Designing a minibinder for a Methanomethylovorans helix-turn-helix protein

The starting design is a helical minibinder of 79 residues: SLSPEELKRLKKRFRELYRRYGKDFTPEMRRFFDFFMNYDPDNPSSSSPSDPSLFPFAPEMDLDDMEAFLKFMERNIRR

Its target is a helix-turn-helix domain protein from Methanomethylovorans, possibly just one domain of it: MPMSEDPLKSSRKEWIEKIKKEKGIVRNPTEDHDIGLKTLQNPVRRKILSFLAEADRTIEDIQNGFKVDRMQAKFHLDMLENALYIEKIAADGIEQYHLSPRGEAYLENVKPGNVNRKL

The predicted pose of the binder on its target:
Amino acid sequence: MPMSEDPLKSSRKEWIEKIKKEKGIVRNPTEDHDIGLKTLQNPVRRKILSFLAEADRTIEDIQNGFKVDRMQAKFHLDMLENALYIEKIAADGIEQYHLSPRGEAYLENVKPGNVNRKL
Amino acid sequence: SLSPEELKRLKKRFRELYRRYGKDFTPEMRRFFDFFMNYDPDNPSSSSPSDPSLFPFAPEMDLDDMEAFLKFMERNIRR
């Protein structure tokens, strides 16, 4: 059976459009791309994505892992959430952050091929 | 680079935010406010903090990060 396109890419696009519809976000794909690029300019936010790839994390986990106070952690997490790289979840009444399909895609594109150069 | 008028508008908004809510600023908000009010796009090295861990985006700061942080502060202070 021929593979159509990369099913992961298709699934990620579907997820993005689903979330935009659910949250009432009115952004075209060019705007999404621009927001994503600007969000990941900061190396702390890129490292937060890697940290979330290991497990879902609380804001306290981010504070401790990156030696930042709660306001700094919240700012970075809000930026990542607005760019749809992460999503907020609740587990047993505890708010956690989860790597989204878009965040997974980013990390797959920066995997070994020696592209984490400019950090 | 920032246009002088855009920077002036952002400084005015930060100044108003500080006037209204300055007693509620965390130490990090105060350090960012001081950094931003003294930021000189023509000589950024004189404005930059020496320790990047004091400002989450100071070394790579651009207009988009400055505006995003302002909006974030407004949401997190006012409610």

Every structure and binding outcome here is computed, not measured.

The binder's fourth helix lies on a largely hydrophobic patch: A68 meets target M79, F69 meets target M71 and F75, and F72 covers target M71, K74 and F75. On the same helix, D64 and D65 form salt bridges with target K38 and R45, respectively. The second helix sets E28 against target D69 and M29 against target M71. In the third, P56 makes a backbone hydrogen bond with target N42, and E60 rests on target P43.

1. Problem: What does M29I do in the binder's second helix? Solution: The variant is level with the starting baseline by the score. Isoleucine lies against target M71 as methionine does, so either hydrophobic side chain seems adequate.

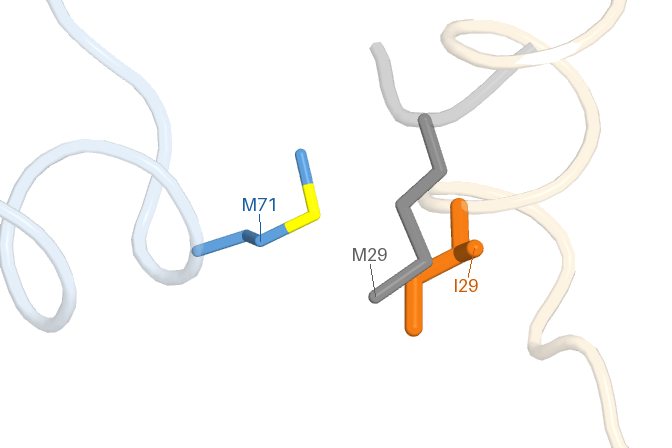
M29I beside target M71, with the old side chain gray, the new one orange and the target blue. Here and below, any dashes link polar atoms that lie close in one sampled model; the description keeps to bonds found in a majority of the models.

2. Problem: How does F72S fare in the fourth helix? Solution: It is inferior by the score. The variant cannot be placed reliably on the target, probably because small, polar serine cannot replace a ring spanning target M71, K74 and F75.

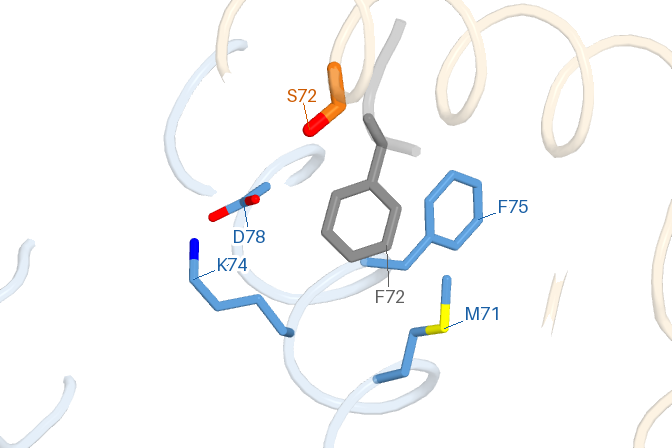
F72S with target M71, K74, F75 and D78.

3. Problem: What comes of F57M+F69W? Solution: The score hardly moves. In the third helix, position 57 trades faint contact with target N42 and F75 for faint contact with Q72 and H76. Binder W69 still meets target M71 and F75, suggesting room for a larger ring.

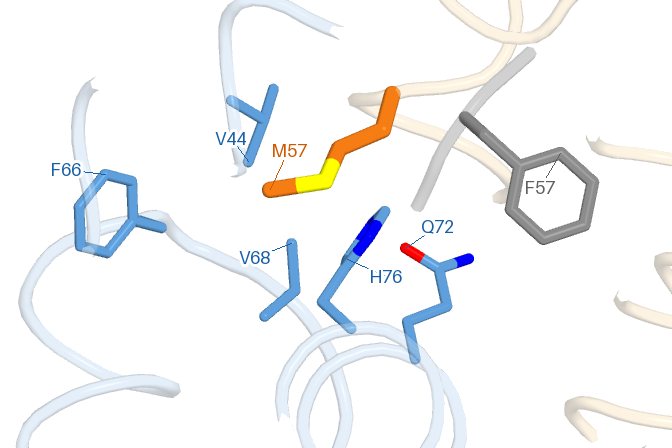
F57M with target V44, F66, V68, Q72 and H76, the old binder overlaid on the new pose.

4. Problem: What about E28W+F72Q? Solution: By the score, this pair is inferior. The original residues touch target D69 and the M71, K74 and F75 patch, while the variant's placement is uncertain. Losing the ring at 72 is a plausible cause, given F72S, but E28W may contribute.

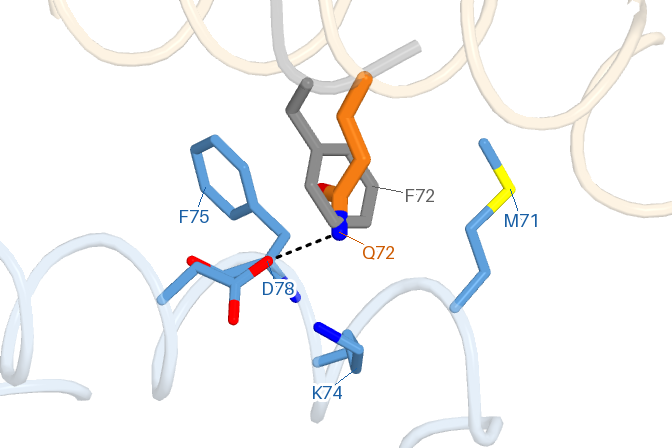
F72Q with target M71, K74, F75 and D78.

5. Problem: Does E60Y in the third helix make a difference? Solution: It roughly ties with the baseline. Tyrosine takes over glutamate's contact with target P43, which apparently needs no negative charge.

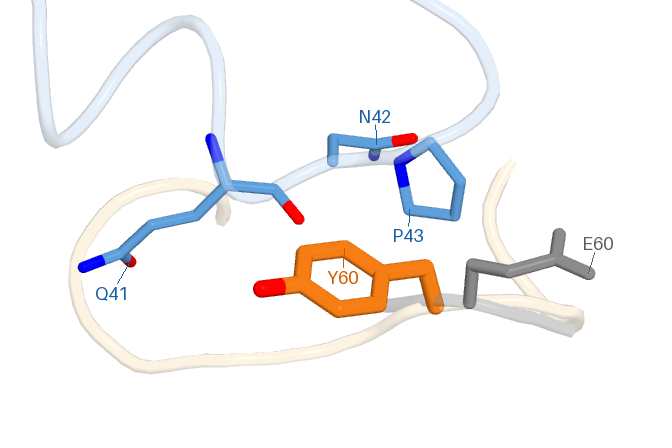
E60Y with target Q41, N42 and P43, the old binder overlaid on the new pose.

6. Problem: How does T26Y+A68V compare? Solution: It proves inferior by the score. In the baseline, loop residue T26 grazes target M71 and A68 sits against target M79; the variant has no dependable pose. Added bulk could crowd either site, but the two effects cannot be separated.

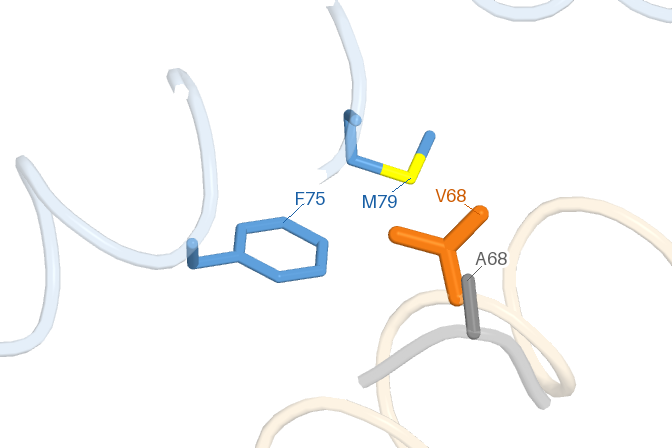
A68V with target F75 and M79, the variant overlaid on the earlier pose.

7. Problem: What happens with F69W+F72M? Solution: The score rates it inferior. Both original rings lie on target M71 and F75, and no trustworthy arrangement emerges after their replacement. Since F69W is tolerated alongside F57M, suspicion falls on flexible methionine replacing the ring at 72.

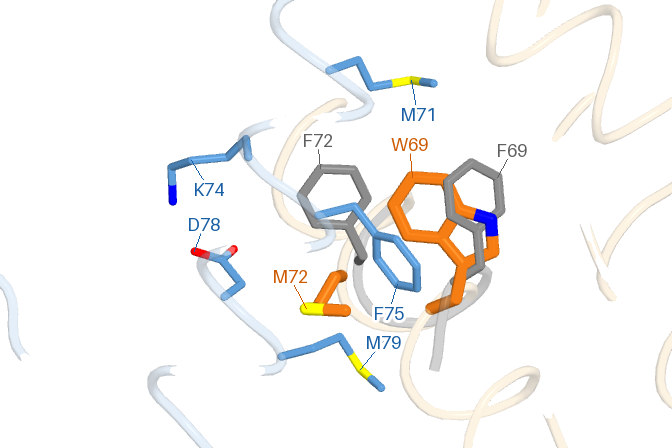
F69W+F72M with target M71, K74, F75, D78 and M79.

8. Problem: How does F72W fare? Solution: It is far superior by the score and becomes the baseline. Tryptophan retains the contacts with target M71, K74 and F75, and also touches and hydrogen-bonds to target D78. Binder F32 now settles against target M71 too. The indole probably suits this site because it offers both a broader ring surface and an NH donor that phenylalanine lacks.

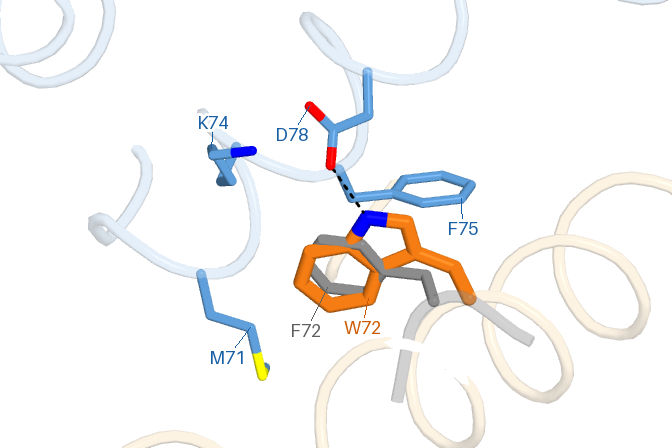
F72W with target M71, K74, F75 and D78.

9. Problem: What does E60N do on this baseline? Solution: The score is essentially unchanged. Binder E60 now only brushes target P43, so little seems lost when asparagine finds no lasting contact.

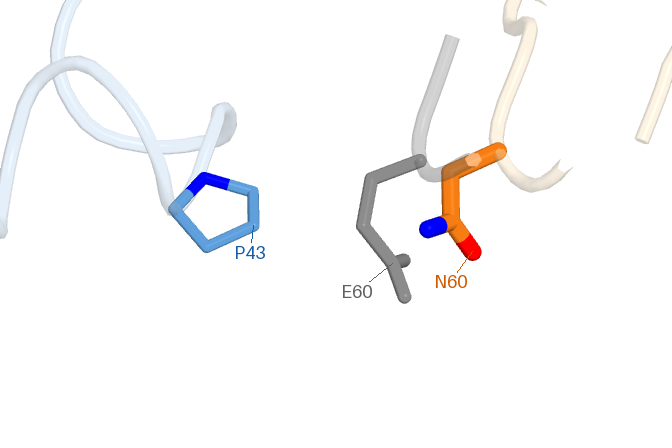
E60N with target P43.

10. Problem: And E60M? Solution: This variant scores about even with the baseline. A glancing contact with target P43 gives way to one with N42, suggesting that methionine finds little hydrophobic surface to cover.

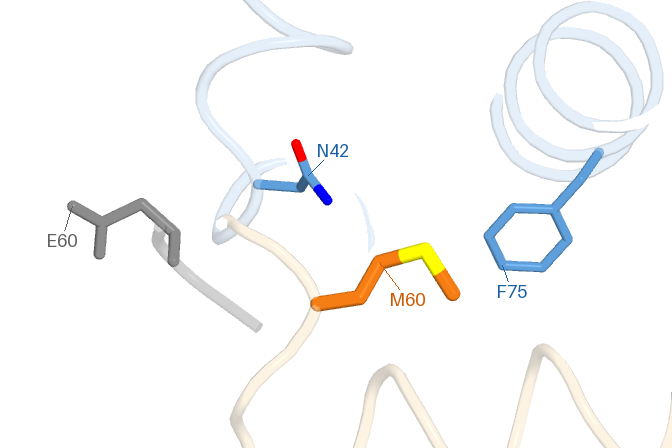
E60M with target N42 and F75, the old binder overlaid on the new pose.

11. Problem: What follows from D62N+N76E? Solution: The pair is superior by the score, and both replacements carry forward. Loop position 62 skims target Q41 before and after. In the fourth helix, N76 lightly touches target D78, whereas E76 puts a negative charge near that acid. This would normally be unfavorable, so these contacts do not explain the gain, and neither replacement can take sole credit.

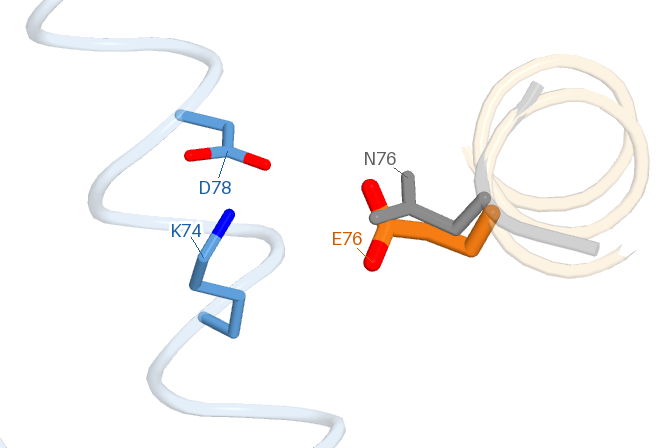
N76E with target K74 and D78.

12. Problem: How does F57L+W72Y compare? Solution: It is far inferior by the score. Binder position 57 shifts from target Q72 and F75 to V68 and Q72. Tyrosine at 72 keeps target K74 and F75 but loses M71 and D78, hydrogen bond included, and binder F32 loses its packing with M71. Undoing what tryptophan brought likely matters, though F57L may share the blame.

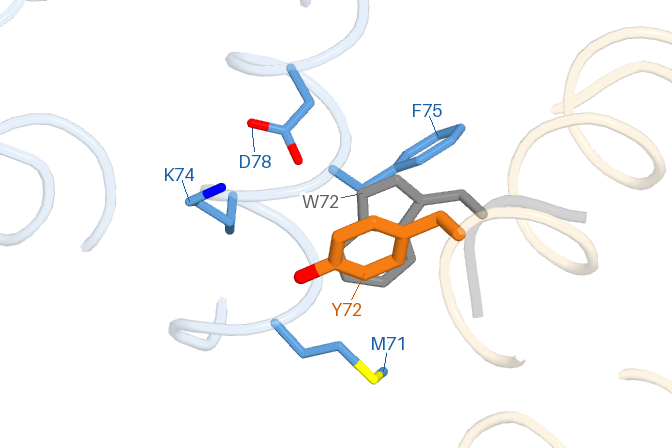
W72Y with target M71, K74, F75 and D78.

13. Problem: What does P56R+E60N do in the third helix? Solution: By the score it is superior, and it becomes the baseline. P56 has no stable contact by this stage, whereas arginine lies along target K67 and hydrogen-bonds to its backbone. Position 60 exchanges packing against target V44 for a backbone hydrogen bond with N42. Binder S53 swaps its backbone hydrogen bond with target Q72 for another hydrogen bond to that residue. E60N alone was neutral on an earlier baseline, which points toward arginine's long reach, although the two may cooperate.

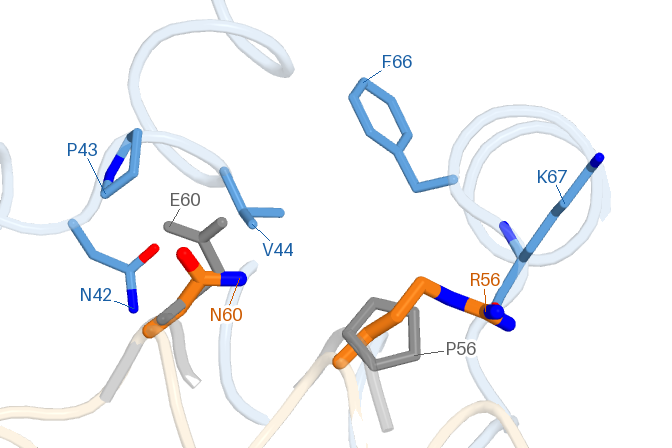
P56R+E60N with target N42, P43, V44, F66 and K67.

14. Problem: Does D51P, in a binder loop, change anything? Solution: The score stays about the same, and D51 remains. Proline removes a negative charge near target D69 but makes no persistent contact. Any repulsion there is probably mild.

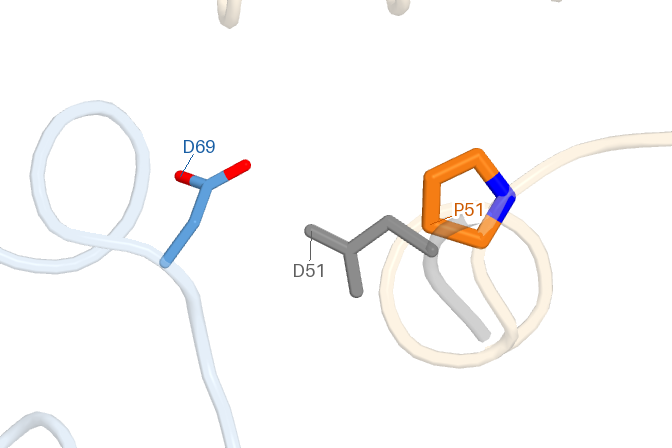
D51P with target D69.

15. Problem: What about F32A+D51P? Solution: This variant is inferior by the score. Alanine in the second helix scarcely reaches target M71, where phenylalanine sat snugly. Proline again removes the charge near target D69, and binder S53 loses its hydrogen bond to target Q72. As D51P alone is neutral, the missing F32 ring is the likely cause.

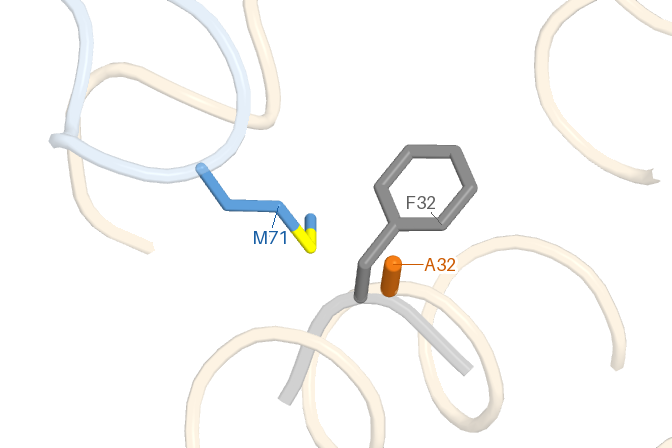
F32A with target M71.

16. Problem: What comes of E5A+R78K? Solution: It is on a par with the baseline. These positions, in the first and fourth helices, have no sustained target contact before or after, which probably explains the tie.

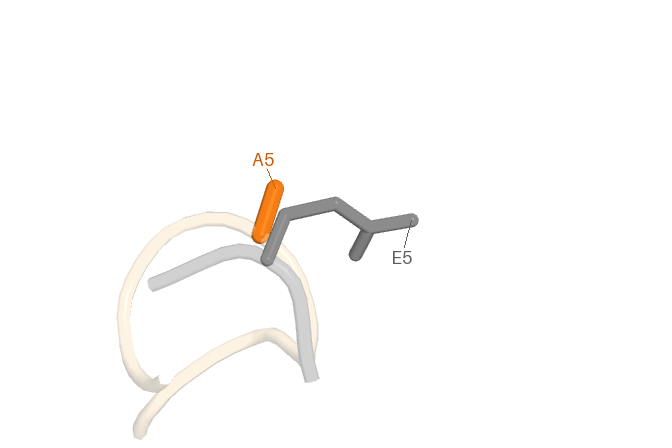
E5A, with no target residue near enough to draw.

17. Problem: How does D65E fare in the fourth helix? Solution: The score is much the same, so D65 stays. Both acids hydrogen-bond to target N42 and form a salt bridge with R45. Glutamate adds packing against target N42 and F75, and binder N60 gains some against N42, but binder M61 loses its contact with F75. These changes may cancel out.

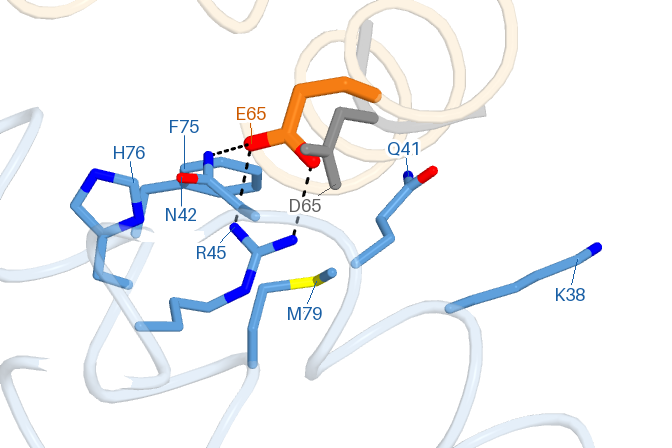
D65E with target K38, Q41, N42, R45, F75, H76 and M79.

The best design carries P56R+E60N+D62N+F72W+N76E and is far superior to the start by the score: SLSPEELKRLKKRFRELYRRYGKDFTPEMRRFFDFFMNYDPDNPSSSSPSDPSLFRFAPNMNLDDMEAFLKWMEREIRR

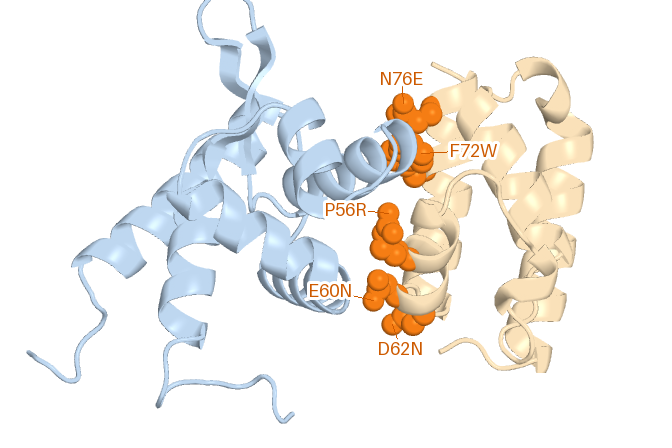
The final complex, with the target pale blue, the binder pale orange and side chains changed from the start as orange spheres.

Its confidently predicted interface centers on target M71 and F75. Above all, the predictions favor tryptophan at binder position 72, covering that patch while hydrogen-bonding to target D78. They also favor keeping F32 against target M71. Binder M29, F57, M61, A68 and F69 complete the hydrophobic face, with isoleucine tolerated at 29 and F57M+F69W tolerated as a pair.

Around this face, the favored design is polar. Binder R56 reaches the backbone of target K67, S53 bonds to target Q72, N60 to target N42, and an acid at 65 pairs with target R45. In the final model, binder N62 also hydrogen-bonds to target Q41, and E76 forms a salt bridge with target K74 despite nearby D78. Position 60 accepts varied side chains.

For predicted binding, avoid serine at 72 and alanine at 32. Glutamine, methionine or tyrosine at 72, and added bulk at 26 and 68, also warrant caution, though each appears only in a variant with another replacement.